# Antibody variants against a Pseudomonas SAM-dependent methyltransferase

The starting design is an antibody Fv that sits across helices and loops near the N-terminus of its target, a SAM-dependent methyltransferase from Pseudomonas. Every structure here, and every gain, loss or tie, is a computed estimate rather than a measurement.

Target sequence: MKEEFERALLSKFPEIFEITDDAPDDFLWGIHCGDGWAPLISIMCQQLQLHVETTGGPQIVAKQIKHKMGILRCVFADTDDYSNGVIDTAVGMSFVTCEMCGNKGGLARGSRGWIRVLCDQCRLADPG

Starting design: VH: QVQLVQSGAEVKKPGSSVKVSCKASGYTFTKHLLHWVRQAPGQGLEWIGVIRISSGSTAYNQKFKGRATITADKSTSTAYMELSSLRSEDTAVYYCARAATIGGRVVGILDVWGQGTLVTVSS VL: QIQLTQSPSSLSASVGDRVTITCSASSSVGLMYWYQQKPGKAPKAWIYKTSNLESGVPSRFSGSGSGTDYTLTISSLQPEDFATYYCQQDYRVRLTFGGGTKVEIK

In silico complex, binder last:
């Protein structure tokens, strides 16, 4: 994800994006997915933070947010059944959201055989 | 007491390399990120890079990628920063600094600094 | 890459004056961090997460701001506050520093 979009998420949700001492190395350095998923990640984080504030429960903290095998993979600490439902819904939205641009997308195989969720226009531009 | 003690000042010729050491004491070395920051004479602070001591994983300021190498030795609680292909513009005080943790979370502040190592690059 | 612009670059003020230092980011950063540095010394952590004072920092110091615009304020300047102050942002533990503001006592 471009630095601009990552910074927007981190500035809006500083408690969710605090780095824990057990965070995976790949997440320590960034959010490894395309920019097109930034809005759905933002909405997910907004609902997670609202849940923490309304219940007074433990702060939910992101441990992993990345593209994996064509879908959004999210791991959070201190979740419950409600927050897991929020996360699962965001992952479900990623199946139909172009990872590159955010328009309606579907599973596609890039020119190098890699599986992603893309719209037709971004699929033609994807080198992998 | 928590402290970072750096190696002594160095004078180098252009084109050579320098390796600055930073020995940590008074805390669990593997539980903190360690940063390197430099300050040219009369100038501001410039971030070089960071190492996660527990895994050895690193990230660098793009300006120094390819020239800077940050490493650590867990057995001696010592970190190193090596800068290659030195130029006169690399003349600076080089600091190691520890990132704070609060409640198991990495905080973006550098709470403990080494005393600094002056590296002078001159022909 | 985010650029941090501190203003002013230097200032002179009298003991007891209210001093305000600004730090403007080229895009939104969410949180800001501050350091105090005295001549010939390493920087000291001063303010973390925009408004939290480090241990031992006098209560006359405060930090505030959001988005792109952040401030460090000294409510009543003391002789020991003569130093250079740096703002810092954190992007996945990658750091950028402001250019510094040198505070001199008249």
């Amino acid at each position: 994800m471009k630095e601009e979009f990552e910074r927007a998420l981190l500035s809006k949700f500083p408690e969710i994006f605090e780095i824990t001492d057990d965070a995976p190395d790949d997440f320590l350095w960034g959010i490894h997915c395309g920019d097109g998923w930034a809005p759905l990640i933002s909405i997910m984080c907004q609902q997670l933070q609202l849940h923490v504030e309304t219940t007074g429960g433990p702060q939910i903290v992101a441990k992993q947010i990345k593209h994996k095998m064509g879908i959004l993979r999210c791991v959070f600490a201190d979740t419950d059944d409600y927050s897991n439902g929020v996360i699962d819904t965001a992952v479900g939205m990623s199946f139909v959201t172009c990872e590159m641009c955010g328009n309606k997308g579907g599973l596609a195989r890039g020119s190098r055989g890699w599986i992603r969720v893309l719209c037709d226009q971004c699929r033609l531009a994807d080198p992998g | 007491q928590v402290q970072l003690v750096q190696s002594g000042a160095e004078v180098k010729k252009p084109g050579s390399s320098v390796k600055v050491s930073c020995k940590a004491s008074g805390y669990t070395f593997t539980k903190h990120l360690l940063h390197w920051v430099r300050q040219a004479p009369g100038q501001g602070l410039e971030w070089i890079g960071v190492i996660r001591i527990s895994s050895g994983s690193t990230a660098y300021n793009q300006k120094f990628k390819g020239r800077a190498t940050i490493t650590a030795d867990k057995s001696t609680s010592t970190a190193y920063m090596e800068l290659s292909s030195l130029r006169s513009e690399d003349t600076a005080v080089y600091y190691c600094a520890r990132a704070a943790t609060i409640g198991g979370r990495v905080v973006g502040i550098l709470d403990v600094w080494g005393q600094g190592t002056l590296v002078t690059v001159s022909s | 890459q985010i650029q941090l612009t501190q203003s002013p670059s230097s200032l002179s003020a009298s003991v007891g004056d209210r001093v305000t230092i600004t730090c403007s980011a080229s895009s939104s950063v969410g949180l800001m961090y501050w350091y105090q540095q005295k001549p010939g010394k390493a920087p000291k952590a001063w303010i973390y997460k925009t408004s939290n004072l480090e241990s031992g920092v006098p209560s006359r110091f405060s930090g505030s701001g959001s988005g792109t615009d952040y401030t460090l304020t000294i409510s009543s300047l003391q002789p020991e506050d003569f130093a250079t102050y740096y703002c810092q942002q954190d992007y996945r533990v990658r750091l950028t520093f402001g250019g510094g503001t040198k505070v001199e006592i008249k």

Binder residues carry H: for the heavy chain or L: for the light chain, and target residues have no prefix. Numbering runs sequentially along each chain.

In CDR-H2, H:Arg52 forms a salt bridge with Asp25 and hydrogen bonds to the backbone of Asp21 and Ala23, while nearby residues rest against Trp29. CDR-H3 pairs its backbone with the target loop at Ile19 and Asp21, and both H:Arg105 and L:Lys49 form salt bridges with Glu18. In CDR-L3, L:Tyr91 lies along the helix running from Glu3 to Leu10, and L:Arg92 reaches Leu10, Phe27 and Trp29.

Each mutant is made from the best design so far, the incumbent, and compared with it.

## L:Leu31Tyr

What happens when a CDR-L1 leucine becomes a tyrosine?

Result: The mutant is superior by the score and becomes the incumbent. Leucine rests against Pro14, and tyrosine keeps that contact while adding a hydrogen bond to Glu18. Aromatic rings sit well against proline, and a hydroxyl can donate to a carboxylate, so both features may help. The hydrogen bond is not present in every later model, which makes its share uncertain.

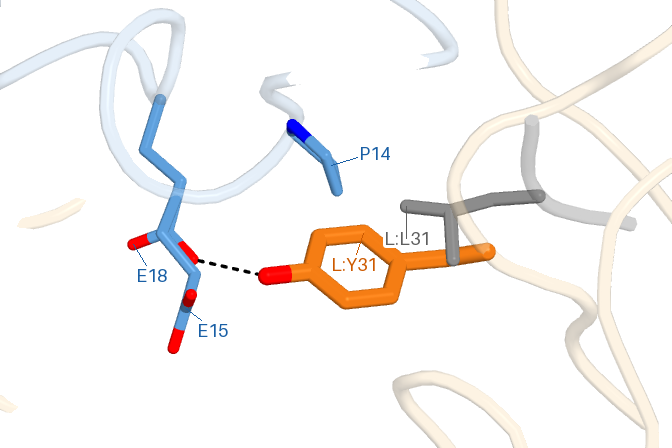
L:Leu31Tyr beside Pro14, Glu15 and Glu18, with the old side chain in gray, the new one in orange and target residues in blue. Each close-up shows one of several predicted models, with close polar atoms joined by dashes; the discussion ignores those that don't recur across predictions.

## H:Leu33Phe + L:Tyr91Phe

How does the design fare with phenylalanine in both CDR-H1 and CDR-L3?

Result: By the score this pair is superior, and both substitutions are carried forward. H:Leu33 has no lasting contact with the target, whereas H:Phe33 reaches Leu28. L:Phe91 gives up the tyrosine's hydrogen bond to Glu6 but lies against Glu3, Glu6, Arg7 and Leu10. The added hydrophobic contact is a plausible source of the gain, although neither substitution is tested alone.

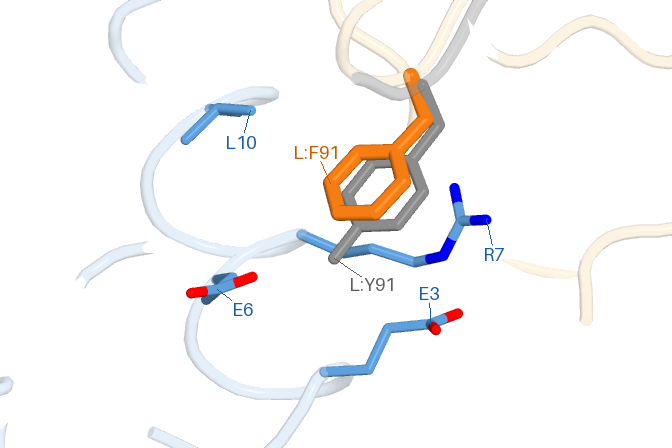
L:Tyr91Phe with Glu3, Glu6, Arg7 and Leu10.

## H:Arg105Ala + L:Tyr31Trp

What follows from shortening a CDR-H3 arginine while enlarging the CDR-L1 ring?

Result: The mutant is far inferior by the score, so the incumbent stays. H:Ala105 still touches Glu18 but lacks the arginine's salt bridge to it and its contact with Val61. L:Trp31 meets Pro14 as tyrosine does, and L:Val93 gains a contact with Ile19. The lost charge pair is a likely cost, though the bulkier ring may also contribute.

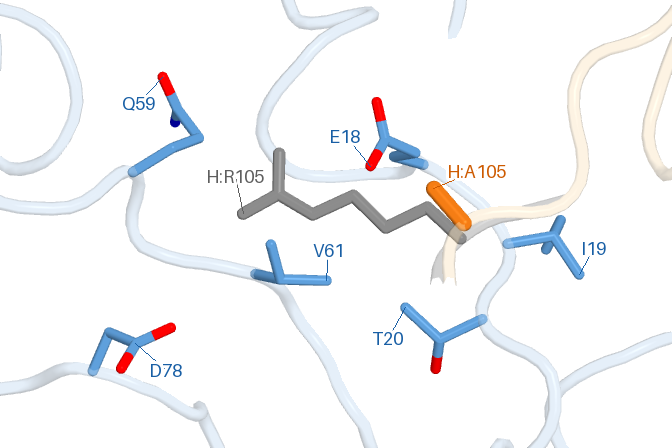
H:Arg105Ala with nearby target residues, including Glu18, Gln59 and Val61.

## L:Ser27Leu + L:Arg94Phe

Do hydrophobic residues at these CDR-L1 and CDR-L3 positions change the ranking?

Result: The two designs are about level by the score, and the incumbent is kept. L:Leu27 settles against Arg7, which serine only grazes, while L:Phe94 brushes Trp29 as lightly as arginine does. Elsewhere, L:Gln89 gains a hydrogen bond to Arg7, and H:Ser57 trades its hold on Trp29 for contact with Asp25. These changes may be minor or may offset one another.

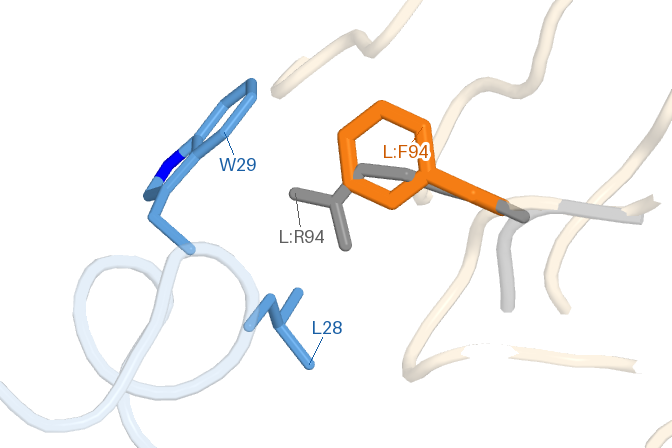
L:Arg94Phe near Leu28 and Trp29.

## L:Arg92Ile

How does isoleucine compare with arginine at this CDR-L3 position?

Result: It is far inferior by the score and is not kept. L:Arg92 lies against Leu10 and Phe27 and hydrogen bonds to the backbone of Phe27 and Leu28. The mutant cannot be placed reliably on the target, so its contacts are unknown. Isoleucine's short, β-branched side chain cannot make those hydrogen bonds and may lack the reach to compensate through packing.

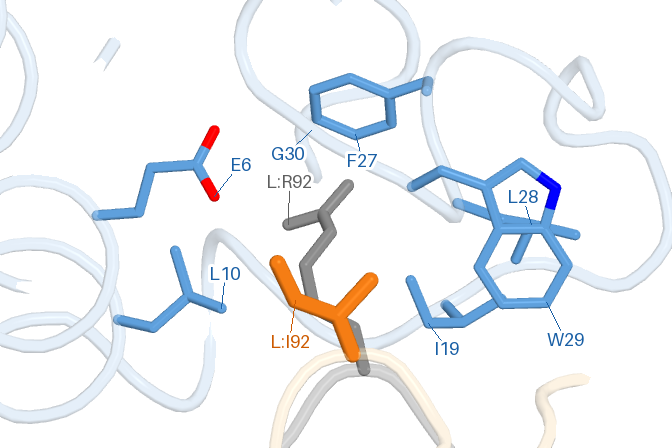
L:Arg92Ile laid onto the incumbent's pose, with Leu10, Phe27, Leu28 and their neighbours.

## L:Arg94Thr

What does a small polar residue do in place of the other CDR-L3 arginine?

Result: The score is essentially unchanged, and the incumbent stands. Threonine loses the arginine's glancing contact with Trp29, while neighbouring L:Val93 comes to rest against that ring. Since designs with arginine, phenylalanine and threonine here all rank alike, this side chain appears to contribute little.

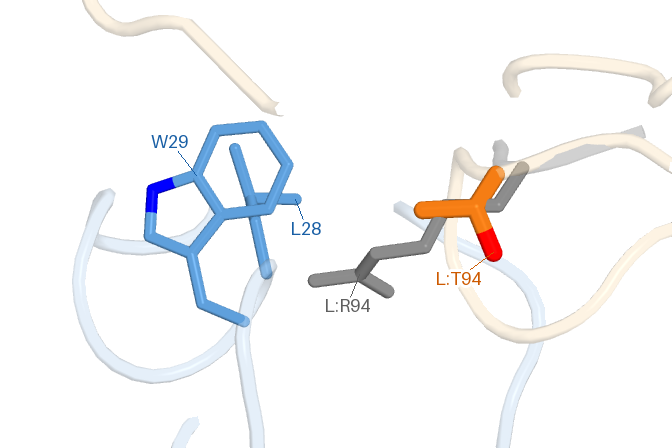
L:Arg94Thr near Leu28 and Trp29.

## H:Phe33Ile + L:Tyr31Leu

What happens when rings in CDR-H1 and CDR-L1 become aliphatic side chains?

Result: By the score the mutant is far inferior, and both rings stay. H:Ile33 loses the phenylalanine's contact with Leu28. L:Leu31 still meets Pro14, and L:Arg92 gains a salt bridge with Glu6. Leucine has already ranked below tyrosine at this light-chain position, so the reversal probably explains part of the drop, and the missing Leu28 contact may add to it.

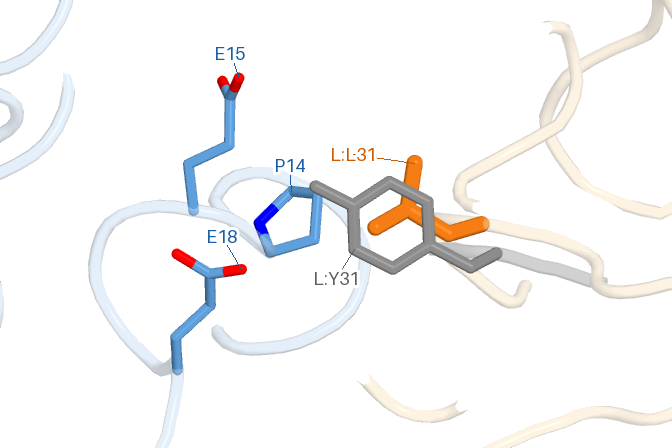
L:Tyr31Leu beside Pro14, Glu15 and Glu18.

## H:Ser57Asn + H:Thr58Val

How do adjacent substitutions in CDR-H2 affect the design?

Result: Mutant and incumbent roughly tie by the score, so neither substitution is adopted. H:Ser57 touches Trp29 and hydrogen bonds to it, whereas asparagine hydrogen bonds to Asp25 and touches both residues. H:Val58 loses the threonine's faint contact with Trp29, and the salt bridge from L:Arg92 to Glu6 appears again. Exchanging hydrogen-bond partners here seems to make little net difference.

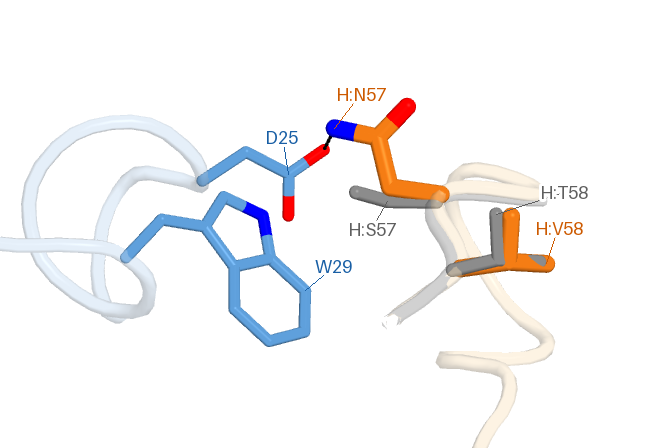
H:Ser57Asn + H:Thr58Val with Asp25 and Trp29.

## H:Ser57Ala

What is the effect of removing this CDR-H2 hydroxyl?

Result: The mutant is about equal by the score, and serine is retained. Alanine cannot hydrogen bond to Trp29 through its side chain, but it sits against both Trp29 and Asp25. L:Arg92 again pairs with Glu6. This single substitution suggests that the serine's hydrogen bond is dispensable.

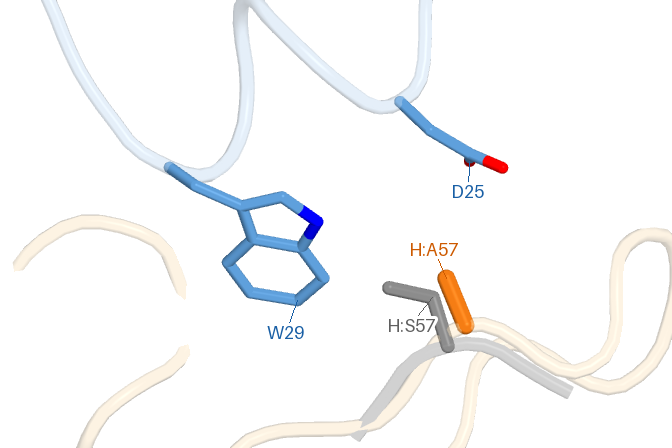
H:Ser57Ala with Asp25 and Trp29.

## L:Gly30Phe

How does an aromatic ring fare in place of a CDR-L1 glycine?

Result: The mutant proves far inferior by the score, and glycine stays. L:Gly30 only skims Ser11 and Pro14, whereas phenylalanine lies against both, and L:Gln89 gains a hydrogen bond to Arg7. These added contacts do not explain the drop. The loop may need glycine's backbone freedom, or the ring may crowd the site.

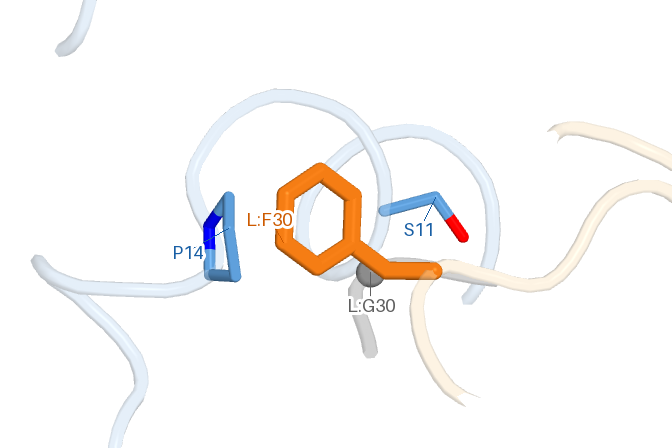
L:Gly30Phe beside Ser11 and Pro14.

## H:Arg105Asn + L:Phe91Arg

What if CDR-H3 gives up an arginine while CDR-L3 acquires one?

Result: This combination is far inferior by the score and is set aside. In the incumbent, H:Arg105 pairs with Glu18 and touches Val61, while L:Phe91 covers the helix from Glu3 to Leu10. The mutant's placement is too uncertain to read contacts from. Asparagine cannot form the salt bridge, and the new arginine could bring positive charge near Arg7, so either substitution may be responsible.

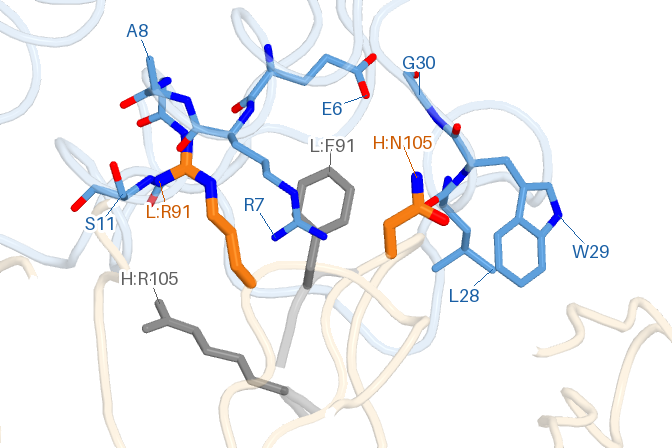
H:Arg105Asn + L:Phe91Arg laid onto the incumbent's pose, with target residues including Glu6, Arg7, Leu10 and Trp29.

## H:Ser57Glu + L:Tyr31Met

How does a CDR-H2 glutamate perform together with a CDR-L1 methionine?

Result: The pair is inferior by the score, leaving the incumbent in place. H:Glu57 keeps the contact and hydrogen bond with Trp29 but brings its negative charge up against Asp25. L:Met31 still touches Pro14, and L:Arg92 gains the salt bridge with Glu6. Charge repulsion and loss of the tyrosine ring are both plausible costs, and this mutant cannot separate them.

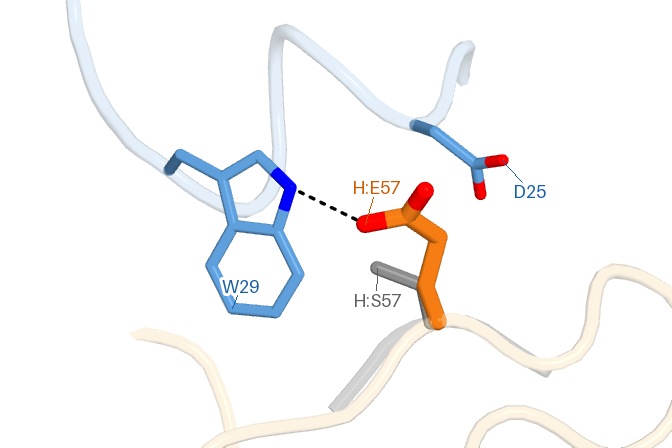
H:Ser57Glu with Asp25 and Trp29.

## H:Arg52Lys

What happens when one basic residue replaces another in CDR-H2?

Result: Lysine is about on a par by the score, and arginine is kept. The salt bridge with Asp25 and the hydrogen bond to the Ala23 backbone both survive, while the bond to the Asp21 backbone is lost. The shared positive charge probably matters more than arginine's extra hydrogen bonding, although no uncharged residue is tested here.

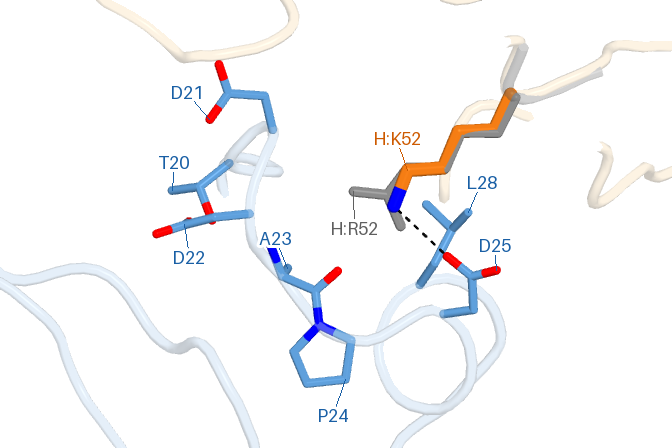
H:Arg52Lys with Asp21, Ala23, Asp25 and their neighbours.

## L:Arg92Phe

How does phenylalanine compare with arginine at this CDR-L3 position?

Result: It is superior by the score, and the mutant becomes the incumbent. The arginine's hydrogen bonds to the target backbone disappear, but the ring keeps contact with Leu10 and Phe27 and also nestles against Glu6, Leu28, Trp29, Gly30 and Ile31. Elsewhere, L:Gln89 gains a hydrogen bond to Arg7, and H:Ser57 shifts from Trp29 to Asp25.

A broad ring seems to fill this largely hydrophobic site well enough to outweigh the lost bonds. Isoleucine is also hydrophobic yet ranks far below arginine, so reach and shape probably matter as well.

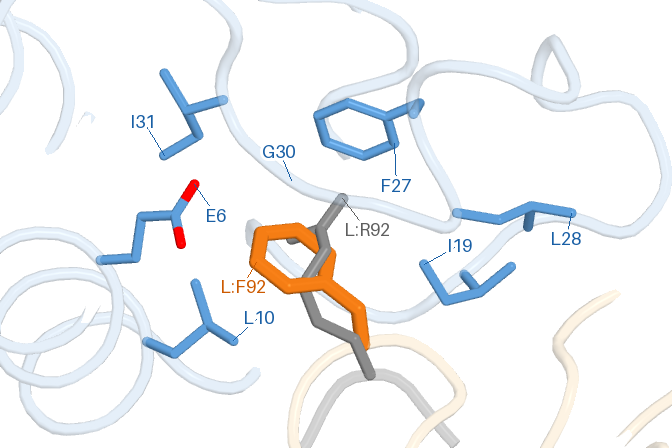
L:Arg92Phe among target residues including Leu10, Phe27, Leu28 and Ile31.

## The final design and what the target favors

The best design overall carries H:Leu33Phe + L:Leu31Tyr + L:Tyr91Phe + L:Arg92Phe. It is far superior to the start by the score, and its interface is predicted with confidence.

Final design: VH: QVQLVQSGAEVKKPGSSVKVSCKASGYTFTKHFLHWVRQAPGQGLEWIGVIRISSGSTAYNQKFKGRATITADKSTSTAYMELSSLRSEDTAVYYCARAATIGGRVVGILDVWGQGTLVTVSS VL: QIQLTQSPSSLSASVGDRVTITCSASSSVGYMYWYQQKPGKAPKAWIYKTSNLESGVPSRFSGSGSGTDYTLTISSLQPEDFATYYCQQDFFVRLTFGGGTKVEIK

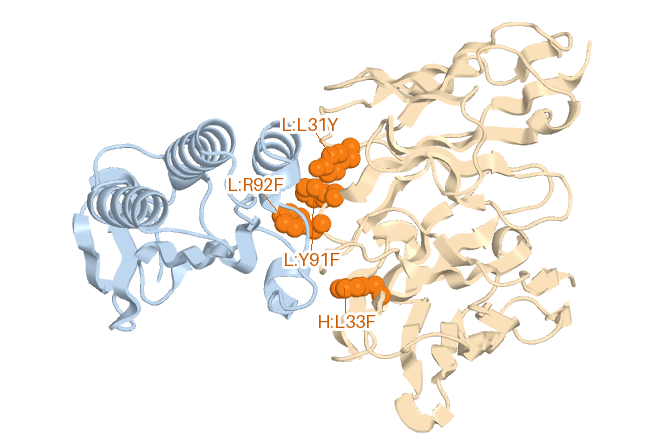
The final complex, with the target in pale blue, the binder in pale orange and side chains that differ from the start as orange spheres.

The predictions favor aromatic side chains over the target's nonpolar surfaces: L:Phe92 between Leu10 and the stretch from Phe27 to Ile31, and L:Tyr31 on Pro14, within reach of Glu18. H:Phe33 on Leu28 and L:Phe91 along the N-terminal helix are supported as a pair.

Around these rings, the favored designs meet acidic residues with positive charge. Asp25 accepts either H:Arg52 or a lysine there, and Glu18 pairs with H:Arg105 and L:Lys49. Both mutants lacking H:Arg105 fall far behind, though each carries another substitution. Backbone hydrogen bonds from H:Gly104 and H:Val106 to Asp21 and Ile19 appear in both the starting and final models, but those positions are not varied.

There is latitude at L:Ser27, L:Arg94 and H:Thr58, and for small neutral replacements of H:Ser57. The predictions argue against a bulky ring in place of L:Gly30 and isoleucine in place of L:Phe92. Less directly, they also disfavor aliphatic replacements for H:Phe33 and L:Tyr31, arginine in place of L:Phe91, and an acidic side chain next to Asp25.